Scientist: An arginine stands out on one helix of this archaeal DUF357 domain-containing protein, surrounded by acids and tyrosines. Our binder is an antibody Fv.

Target: MLKELVSKYVQTTERVLSDIHITKGSILVDVEKTQGVIEMAQRYLEDAKYYQKRNKLETSLASVAYCEGLLDALRLLGIVEFSW

Starting binder: VH: QVQLQQSDAELVKPGASVKISCKASGYTDDNYEFHWAKQKPEQGLEWIGYINEEKNRIKYNEKFKGKATLTADKSSSTAYMQLNSLTSEDSAVYFCKRIHQEHWGQGTTLTVSS VL: DIQMTQSPASLSVSVGETVTITCRASENDPLKIAWYQQKQGKSPQLLVYAASLLEDGVPSRFSGSGSGTQYSLKINSLQSEDFGSYYCQHGRGYTLTFGGGTRLEIK

Backbone model:
């Protein structure tokens, strides 16, 4: 069950990365879009706490890892500031 | 014991409004997010929207903007859904649920009849 | 935004058979895929969350699978209490989308 979930995530992500391309040019990222991503990260953290409380640790870990990924992408792009 | 208790069935005339309630009890977490869904007779479930008054989060399925208005009262642990300008298409069972407690309310049957 | 295509819409089967119900989601997030069972006149009951994890108390004859945009619910050795309706649900962005449902009827 966990093995199958991990394997399918890995497979899907490999396919996405093989097909991904960078659109040309600079883009403007407005504050509302940035707040939307931060809110999504907050929601995944809330889910992680919920699953942690219910001892569903695999789902909890996946949820908080997703949260970290969203926040770190914003930080790496210079859109937000924080340190780990 | 976790429970979501919805208000009683309603029989109303076209053009009226109705307000359905959903009272939560037995919850120990601090997540006060309530979701609502519609189910017409012998049809599927359709998401209406959610509200979390404490966190100032509210969202509607675009189809229900203008039809449904969601409110909540944290002090009584009760969420409300008002449906306006009722037509026969609004006749359905309406459910509430909390986001992470996988219990649903018992449903509130709304019948819009002339 | 998110669309869920569930099939079949109805299925007539006998006790003891194996049933598979499928959903196609327009977005990839298995952590937000759930399956519900609904008996006539009752509220939906959660069977599977995170695409493949059984909710506590759900019989092991139920299993969920899938990733990306394709998800399935399988019922092995169907029991008489398993007849009813089944729905997939997608909850990415915490806006919920339900599949059209599958009515499972006794043959």
């Amino acid at each position: 069950m966990l093995k199958e979930l991990v394997s399918k995530y890995v497979q899907t992500t490999e396919r996405v990365l093989s097909d991904i391309h960078i659109t040309k040019g600079s883009i403007l990222v407005d504050v509302e879009k940035t707040q939307g991503v931060i809110e999504m990260a907050q929601r995944y953290l809330e889910d992680a706490k919920y699953y942690q409380k219910r001892n569903k640790l695999e789902t909890s870990l996946a949820s908080v890892a997703y949260c970290e990924g969203l926040l770190d992408a914003l930080r790496l792009l210079g859109i937000v500031e924080f340190s780990w | 014991q976790v429970q979501l208790q919805q208000s009683d069935a309603e029989l109303v005339k076209p053009g009226a409004s109705v307000k359905i309630s959903c009272k939560a009890s037995g919850y120990t977490d601090d997540n006060y997010e309530f979701h609502w869904a519609k189910q017409k007779p012998e049809q599927g479930l359709e998401w209406i929207g959610y509200i979390n008054e404490e966190k100032n989060r509210i969202k509607y399925n675009e189809k229900f903007k203008g039809k449904a208005t969601l409110t909540a009262d944290k002090s009584s642990s009760t969420a409300y859904m008002q449906l306006n300008s009722l037509t026969s298409e609004d006749s359905a069972v309406y459910f509430c649920k909390r986001i992470h407690q996988e219990h649903w309310g018992q449903g509130t049957t709304l019948t819009v009849s002339s | 935004d998110i669309q869920m295509t569930q099939s079949p819409a109805s299925l007539s089967v006998s006790v003891g058979e194996t049933v598979t119900i499928t959903c196609r989601a327009s977005e990839n997030d298995p952590l937000k895929i759930a399956w519900y069972q609904q008996k006539q006149g009752k509220s939906p009951q959660l069977l599977v969350y995170a695409a493949s994890l059984l909710e506590d108390g759900v019989p092991s004859r139920f299993s969920g699978s899938g990733s990306g945009t394709q998800y399935s619910l399988k019922i092995n050795s169907l029991q008489s209490e398993d007849f009813g309706s089944y729905y997939c649900q997608h909850g990415r962005g915490y806006t919920l989308t339900f599949g059209g449902g599958t009515r499972l009827e006794i043959k």

Colleague: That is Arg43. Numbering runs sequentially along each chain, and residues without a VH or VL label are the target's. All structures and binding effects here come from computation, not measurement.

Scientist: If we swap in VL L31S+D56S, does the binder hold on any differently?

Colleague: Yes, it is predicted to lose hold. VL Leu31 in CDR-L1 rests against Tyr44 and Ala62, while VL Asp56 in CDR-L2 pairs with Lys56. The variant has no reliable pose, but serines probably lack the bulk and charge for those roles.

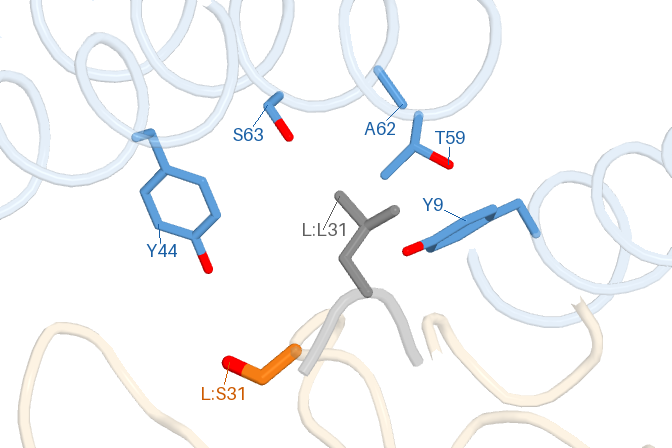
VL L31S is overlaid on the earlier pose, with the old side chain gray, the new orange, and target residues including Tyr44 and Ala62 blue. Dashes in these pictures mark polar contacts in a single prediction; the text goes by what most predictions agree on, which may be fewer bonds.

Scientist: Does VH K55Y + VL K32Y show enhanced affinity over the parent sequence?

Colleague: No, predicted affinity is diminished. VH Lys55 forms a salt bridge with Glu46, and VL Lys32 with Asp47. Tyrosines remove both charges and may crowd the helix, though their placement is uncertain.

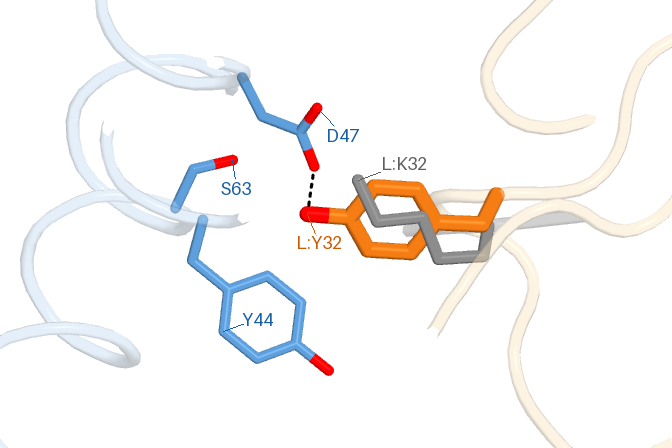
VL K32Y is shown with Tyr44, Asp47 and Ser63.

Scientist: Is VH K55H + VL D29F predicted to bind more strongly?

Colleague: No, more weakly, with no dependable pose. Mostly neutral histidine is unlikely to preserve the Glu46 bridge, and phenylalanine cannot replace VL Asp29's hydrogen bond to Tyr44.

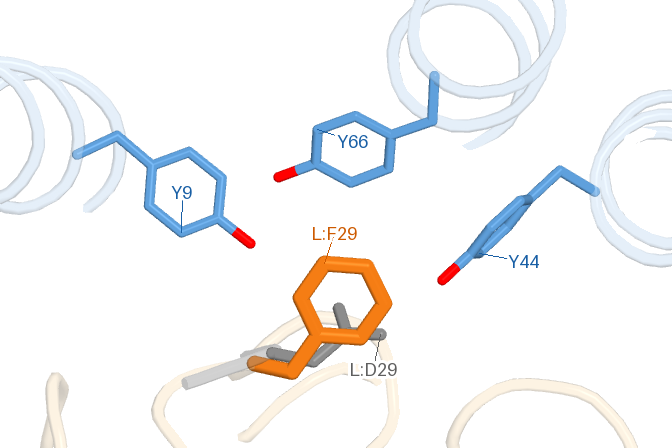
VL D29F is shown with Tyr9, Tyr44 and Tyr66.

Scientist: Does VH T28V + VL Y94F change the hold?

Colleague: Not really; the prediction is about the same, so the parent stays. VL Tyr94 in CDR-L3 leans on Arg43, and phenylalanine also reaches Glu39, Gln42 and Glu46, without evident benefit. Neither residue at VH 28 makes steady contact.

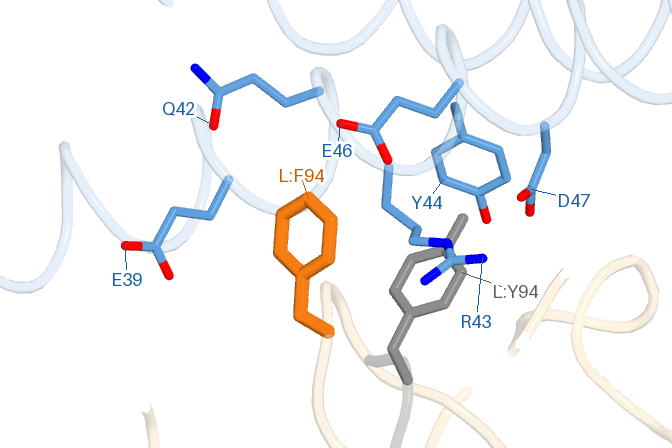
VL Y94F is shown with Glu39, Gln42, Arg43 and Glu46.

Scientist: Does VL E55R+R92W enhance affinity?

Colleague: No, computed affinity falls. VL Glu55 only grazes Arg54, and VL Arg92 has no stable partner. A new arginine might repel Arg54, but without a trustworthy pose the cause stays open.

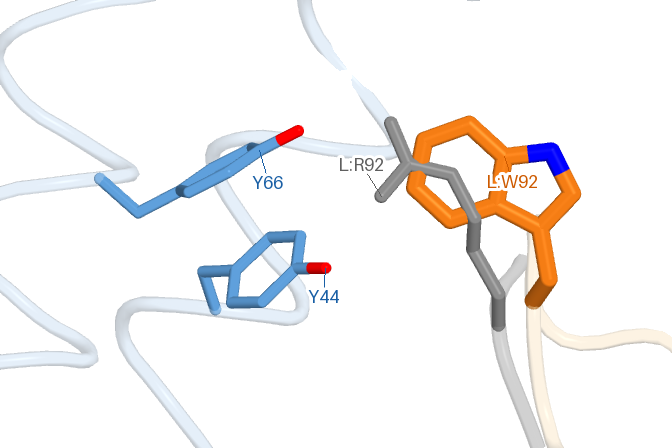
VL R92W is shown with Tyr44 and Tyr66.

Scientist: Is VH H100Y + VL G91S+R92H+G93A predicted to bind more strongly?

Colleague: Yes, and it becomes the parent sequence. In CDR-H3, VH Tyr100 keeps histidine's packing against Glu46, Asp47 and Tyr50 and its hydrogen bond to Asp47. It adds bonds to Arg43 and Asp47's backbone, but loses the backbone bond to Tyr50. Previously idle CDR-L3 positions engage too: VL His92 meets Met40, and VL Ala93 meets Glu39 and Met40, though VL Ser91 stays free. The Tyr44 hydrogen bond passes from VL Asp29 to VL Pro30's backbone. Tyrosine's longer reach and the added packing may both help.

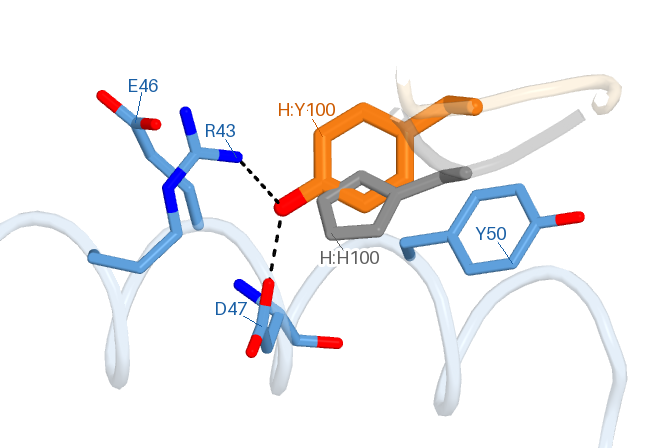
VH H100Y is shown with Arg43, Glu46, Asp47 and Tyr50.

Scientist: With VH R57A + VL Y49K+S52D+A93L, does it hold differently?

Colleague: Yes, the modelled hold is far weaker, and the pose is unresolved. The mutations remove VH Arg57's bridge to Glu46 and framework VL Tyr49's ring against Tyr51. They also put charge where VL Ser52 touches Met1, and bulk where VL Ala93 fits against Glu39 and Met40. Any could contribute.

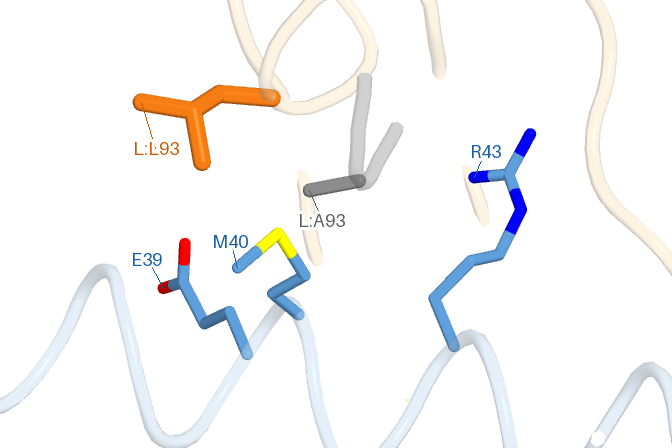
VL A93L is shown with Glu39, Met40 and Arg43.

Scientist: Does VH E102A + VL L96W improve on the parent's affinity?

Colleague: Yes, predicted affinity is enhanced, and both carry forward. Neither CDR3 position steadily touches the target before or after, but VH Tyr100 gains a backbone hydrogen bond to Tyr50. The effect may be indirect, through loop positioning.

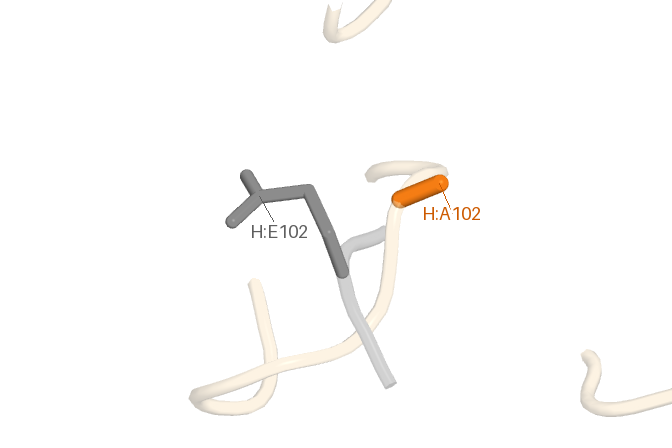
VH E102A is shown with no target residue close enough to draw.

Scientist: Is VL D29I+P30H expected to bind more strongly?

Colleague: No, it appears comparable, and the parent stays. VL position 29 remains peripheral. VL His30 still lies against Tyr66 and hydrogen-bonds to it, but proline's backbone bond to Tyr44 goes. VL Lys32 gains bonds to Tyr51 and Ser63 while VH Tyr100 loses those to Arg43 and Tyr50, perhaps an even trade.

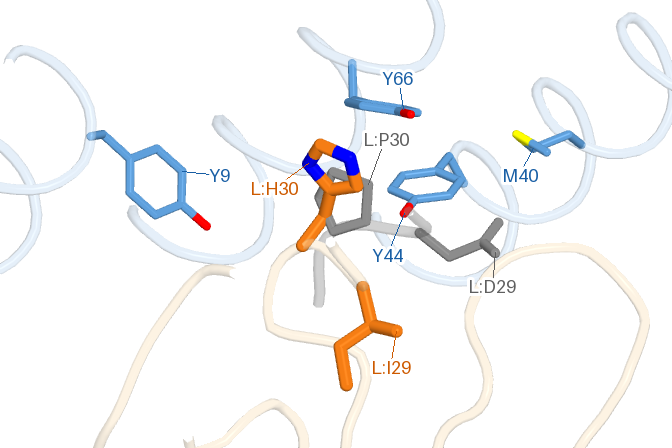
VL D29I+P30H is shown with Tyr9, Met40, Tyr44 and Tyr66.

Scientist: Does swapping in VH Q101P + VL P30H alter the hold?

Colleague: Yes, it loosens in the prediction. VL His30 keeps the Tyr66 contact without the Tyr44 bond. VH Pro101 replaces an unengaged glutamine and only brushes Tyr50 and Arg54. Neighbouring VH Tyr100 loses its backbone bond to Tyr50, possibly because proline constrains the loop.

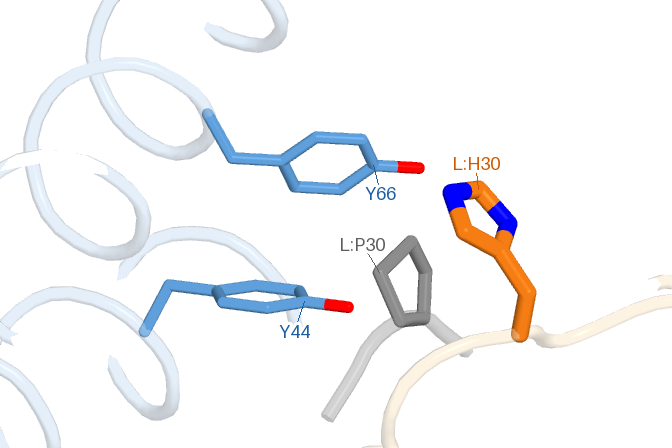
VL P30H is shown with Tyr44 and Tyr66.

Scientist: Is affinity enhanced with VH N52D + VL P30H?

Colleague: No, it is computed to diminish. VL His30 retains the Tyr44 bond and nestles against Tyr9 and Tyr66, while VH position 52 in CDR-H2 remains unengaged. These contacts don't explain the drop.

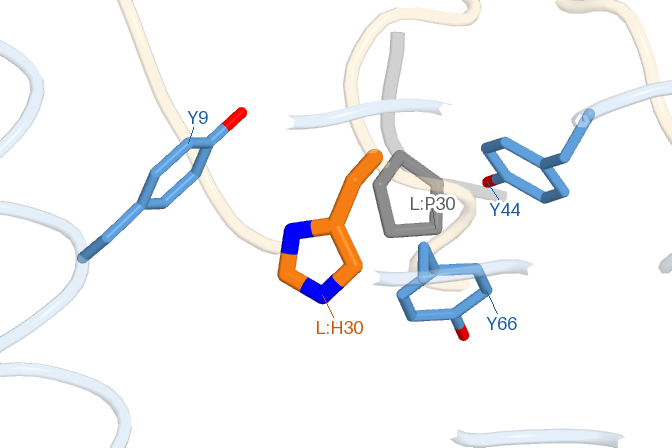
VL P30H is shown with Tyr9, Tyr44 and Tyr66.

Scientist: Is VH D30G + VL K32Q predicted to bind more strongly?

Colleague: Yes, and this is the new parent sequence. VL Gln32 lies against Tyr44 as lysine does, but exchanges the Asp47 salt bridge for a hydrogen bond. A neutral amide may be easier to bury near Arg43. VH Gly30 gives up a faint contact with Lys53, and VH Ile99 settles against Arg43.

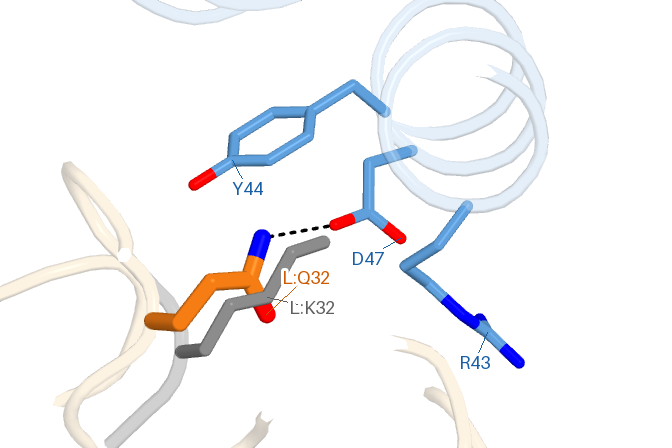
VL K32Q is shown with Arg43, Tyr44 and Asp47.

Scientist: If we introduce VH Y100K + VL P30I+D56M+A93F, does the hold change?

Colleague: Yes, the predicted hold drops sharply, leaving no credible pose. Lysine cannot reproduce VH Tyr100's ring packing against Asp47 and Tyr50. Isoleucine may disturb VL Pro30's fit against Tyr9 and Tyr66, and phenylalanine may crowd Glu39 and Met40. VL Asp56 has only a glancing Arg54 contact to lose.

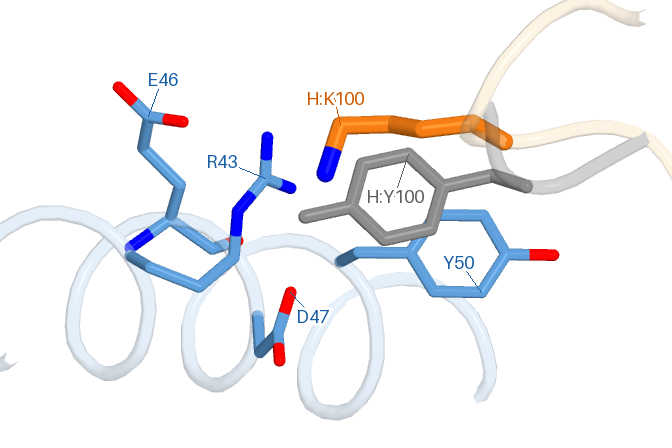
VH Y100K is overlaid on the earlier pose with Arg43, Glu46, Asp47 and Tyr50.

Scientist: Does VH Q101P + VL P30H enhance affinity in this newer parent?

Colleague: No, modelled affinity diminishes again. VL His30 keeps the Tyr44 bond but leaves Tyr9, as does VL Leu31's backbone. VH Pro101 hardly reaches Tyr50, while VH Ile99 loses Arg43 and VH Tyr100 its Tyr50 bond, suggesting both loops are disturbed.

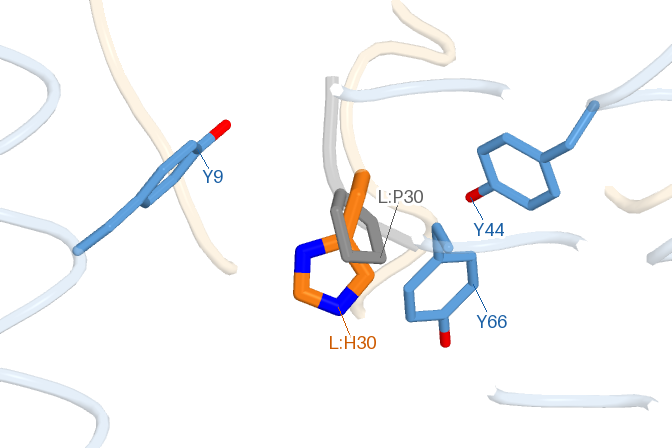
VL P30H is shown with Tyr9, Tyr44 and Tyr66.

Scientist: Is VL P30H+Q32K predicted to bind more strongly?

Colleague: No, far more weakly. Histidine keeps proline's contacts, and lysine restores the Asp47 bridge. However, VL Leu31 loses its bond to Tyr9, VL Ser67 its bond to Lys8, and VL Ser52 its contact with Leu5. VL may sit less snugly overall.

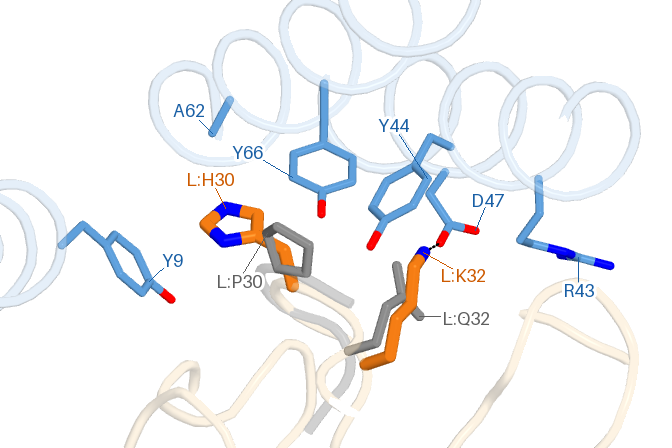
VL P30H+Q32K is shown with Tyr9, Tyr44, Asp47 and Tyr66.

Scientist: Does VH Q101P + VL Q32K hold on any differently?

Colleague: Yes, it is predicted to hold far less well, despite salt bridges from VL Lys32 to Asp47 and VL Glu55 to Arg54. VH Pro101 skims Tyr50, and the same CDR-H3 contacts with Arg43 and Tyr50 disappear, along with VL Ser52's contact with Leu5. Extra charge pairs apparently don't compensate.

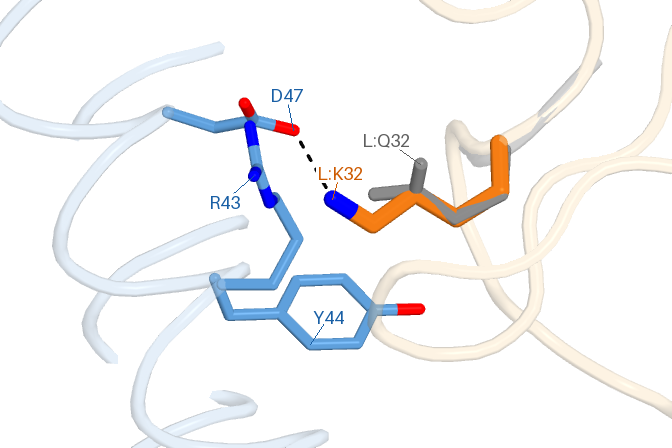
VL Q32K is shown with Arg43, Tyr44 and Asp47.

Scientist: Does VH E33R+K59V+Y100E + VL Y94F show enhanced affinity?

Colleague: No, computed affinity is greatly diminished, with no settled pose. VH Glu33 pairs with Arg43, so arginine there probably repels it. Glutamate replacing VH Tyr100 would likewise face Glu46 and Asp47. VL Tyr94 also loses the hydroxyl available to bond Glu46, whereas VH Lys59 scarcely touches Glu39.

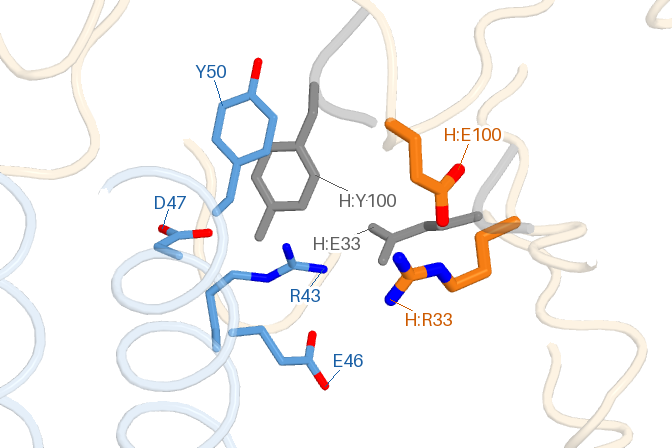
VH E33R+Y100E is overlaid on the earlier pose with Arg43, Glu46, Asp47 and Tyr50.

Scientist: Is VH G30D+E53P predicted to bind more strongly?

Colleague: No, it appears comparable, so the parent stays. Neither position makes steady contact either way, although VH Ile99 loses Arg43 and VH Tyr100 its Tyr50 bond. Tolerating aspartate's return suggests that VL K32Q matters more than VH D30G in their shared round.

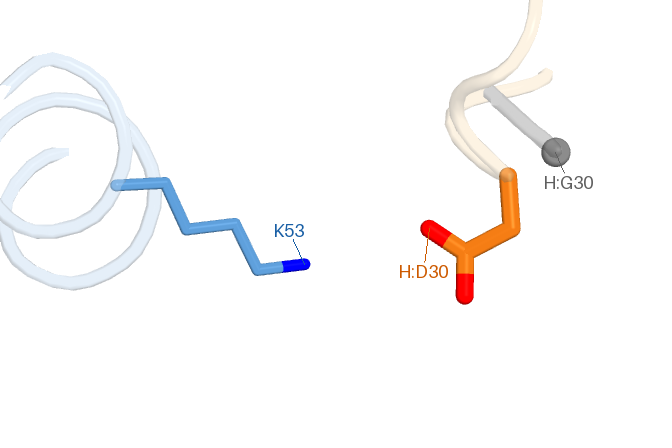
VH G30D is shown with Lys53.

Scientist: Which design is best overall?

Colleague: The one carrying VH D30G+H100Y+E102A + VL K32Q+G91S+R92H+G93A+L96W. It is predicted to bind far better than the start, with moderate confidence in its interface.

Final binder: VH: QVQLQQSDAELVKPGASVKISCKASGYTDGNYEFHWAKQKPEQGLEWIGYINEEKNRIKYNEKFKGKATLTADKSSSTAYMQLNSLTSEDSAVYFCKRIYQAHWGQGTTLTVSS VL: DIQMTQSPASLSVSVGETVTITCRASENDPLQIAWYQQKQGKSPQLLVYAASLLEDGVPSRFSGSGSGTQYSLKINSLQSEDFGSYYCQHSHAYTWTFGGGTRLEIK

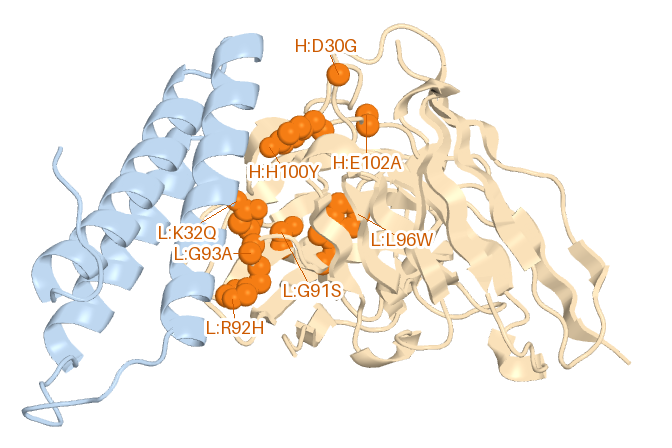
The final complex shows the target pale blue, the binder pale orange, and side chains changed from the start as orange spheres.

Scientist: What does this target want from a binder?

Colleague: The predictions favor tyrosine at VH 100, combining ring packing with hydrogen bonds around Arg43, Asp47 and Tyr50. Beside it, they favor complementary charges: VH Glu33 for Arg43 and VH Arg57 for Glu46. In VL, they favor neutral Gln32 beside Asp47, compact Pro30 among the target's tyrosines, Tyr49 against Tyr51, and His92 with small Ala93 at Met40. VH Ala102 and VL Trp96 may help indirectly.

They argue against charge at VH 100, charge reversal at VH 33, proline at VH 101, bulk at VL 93, and restoring lysine at VL 32 merely for its salt bridge. Every round combines mutations, so each individual preference remains an inference.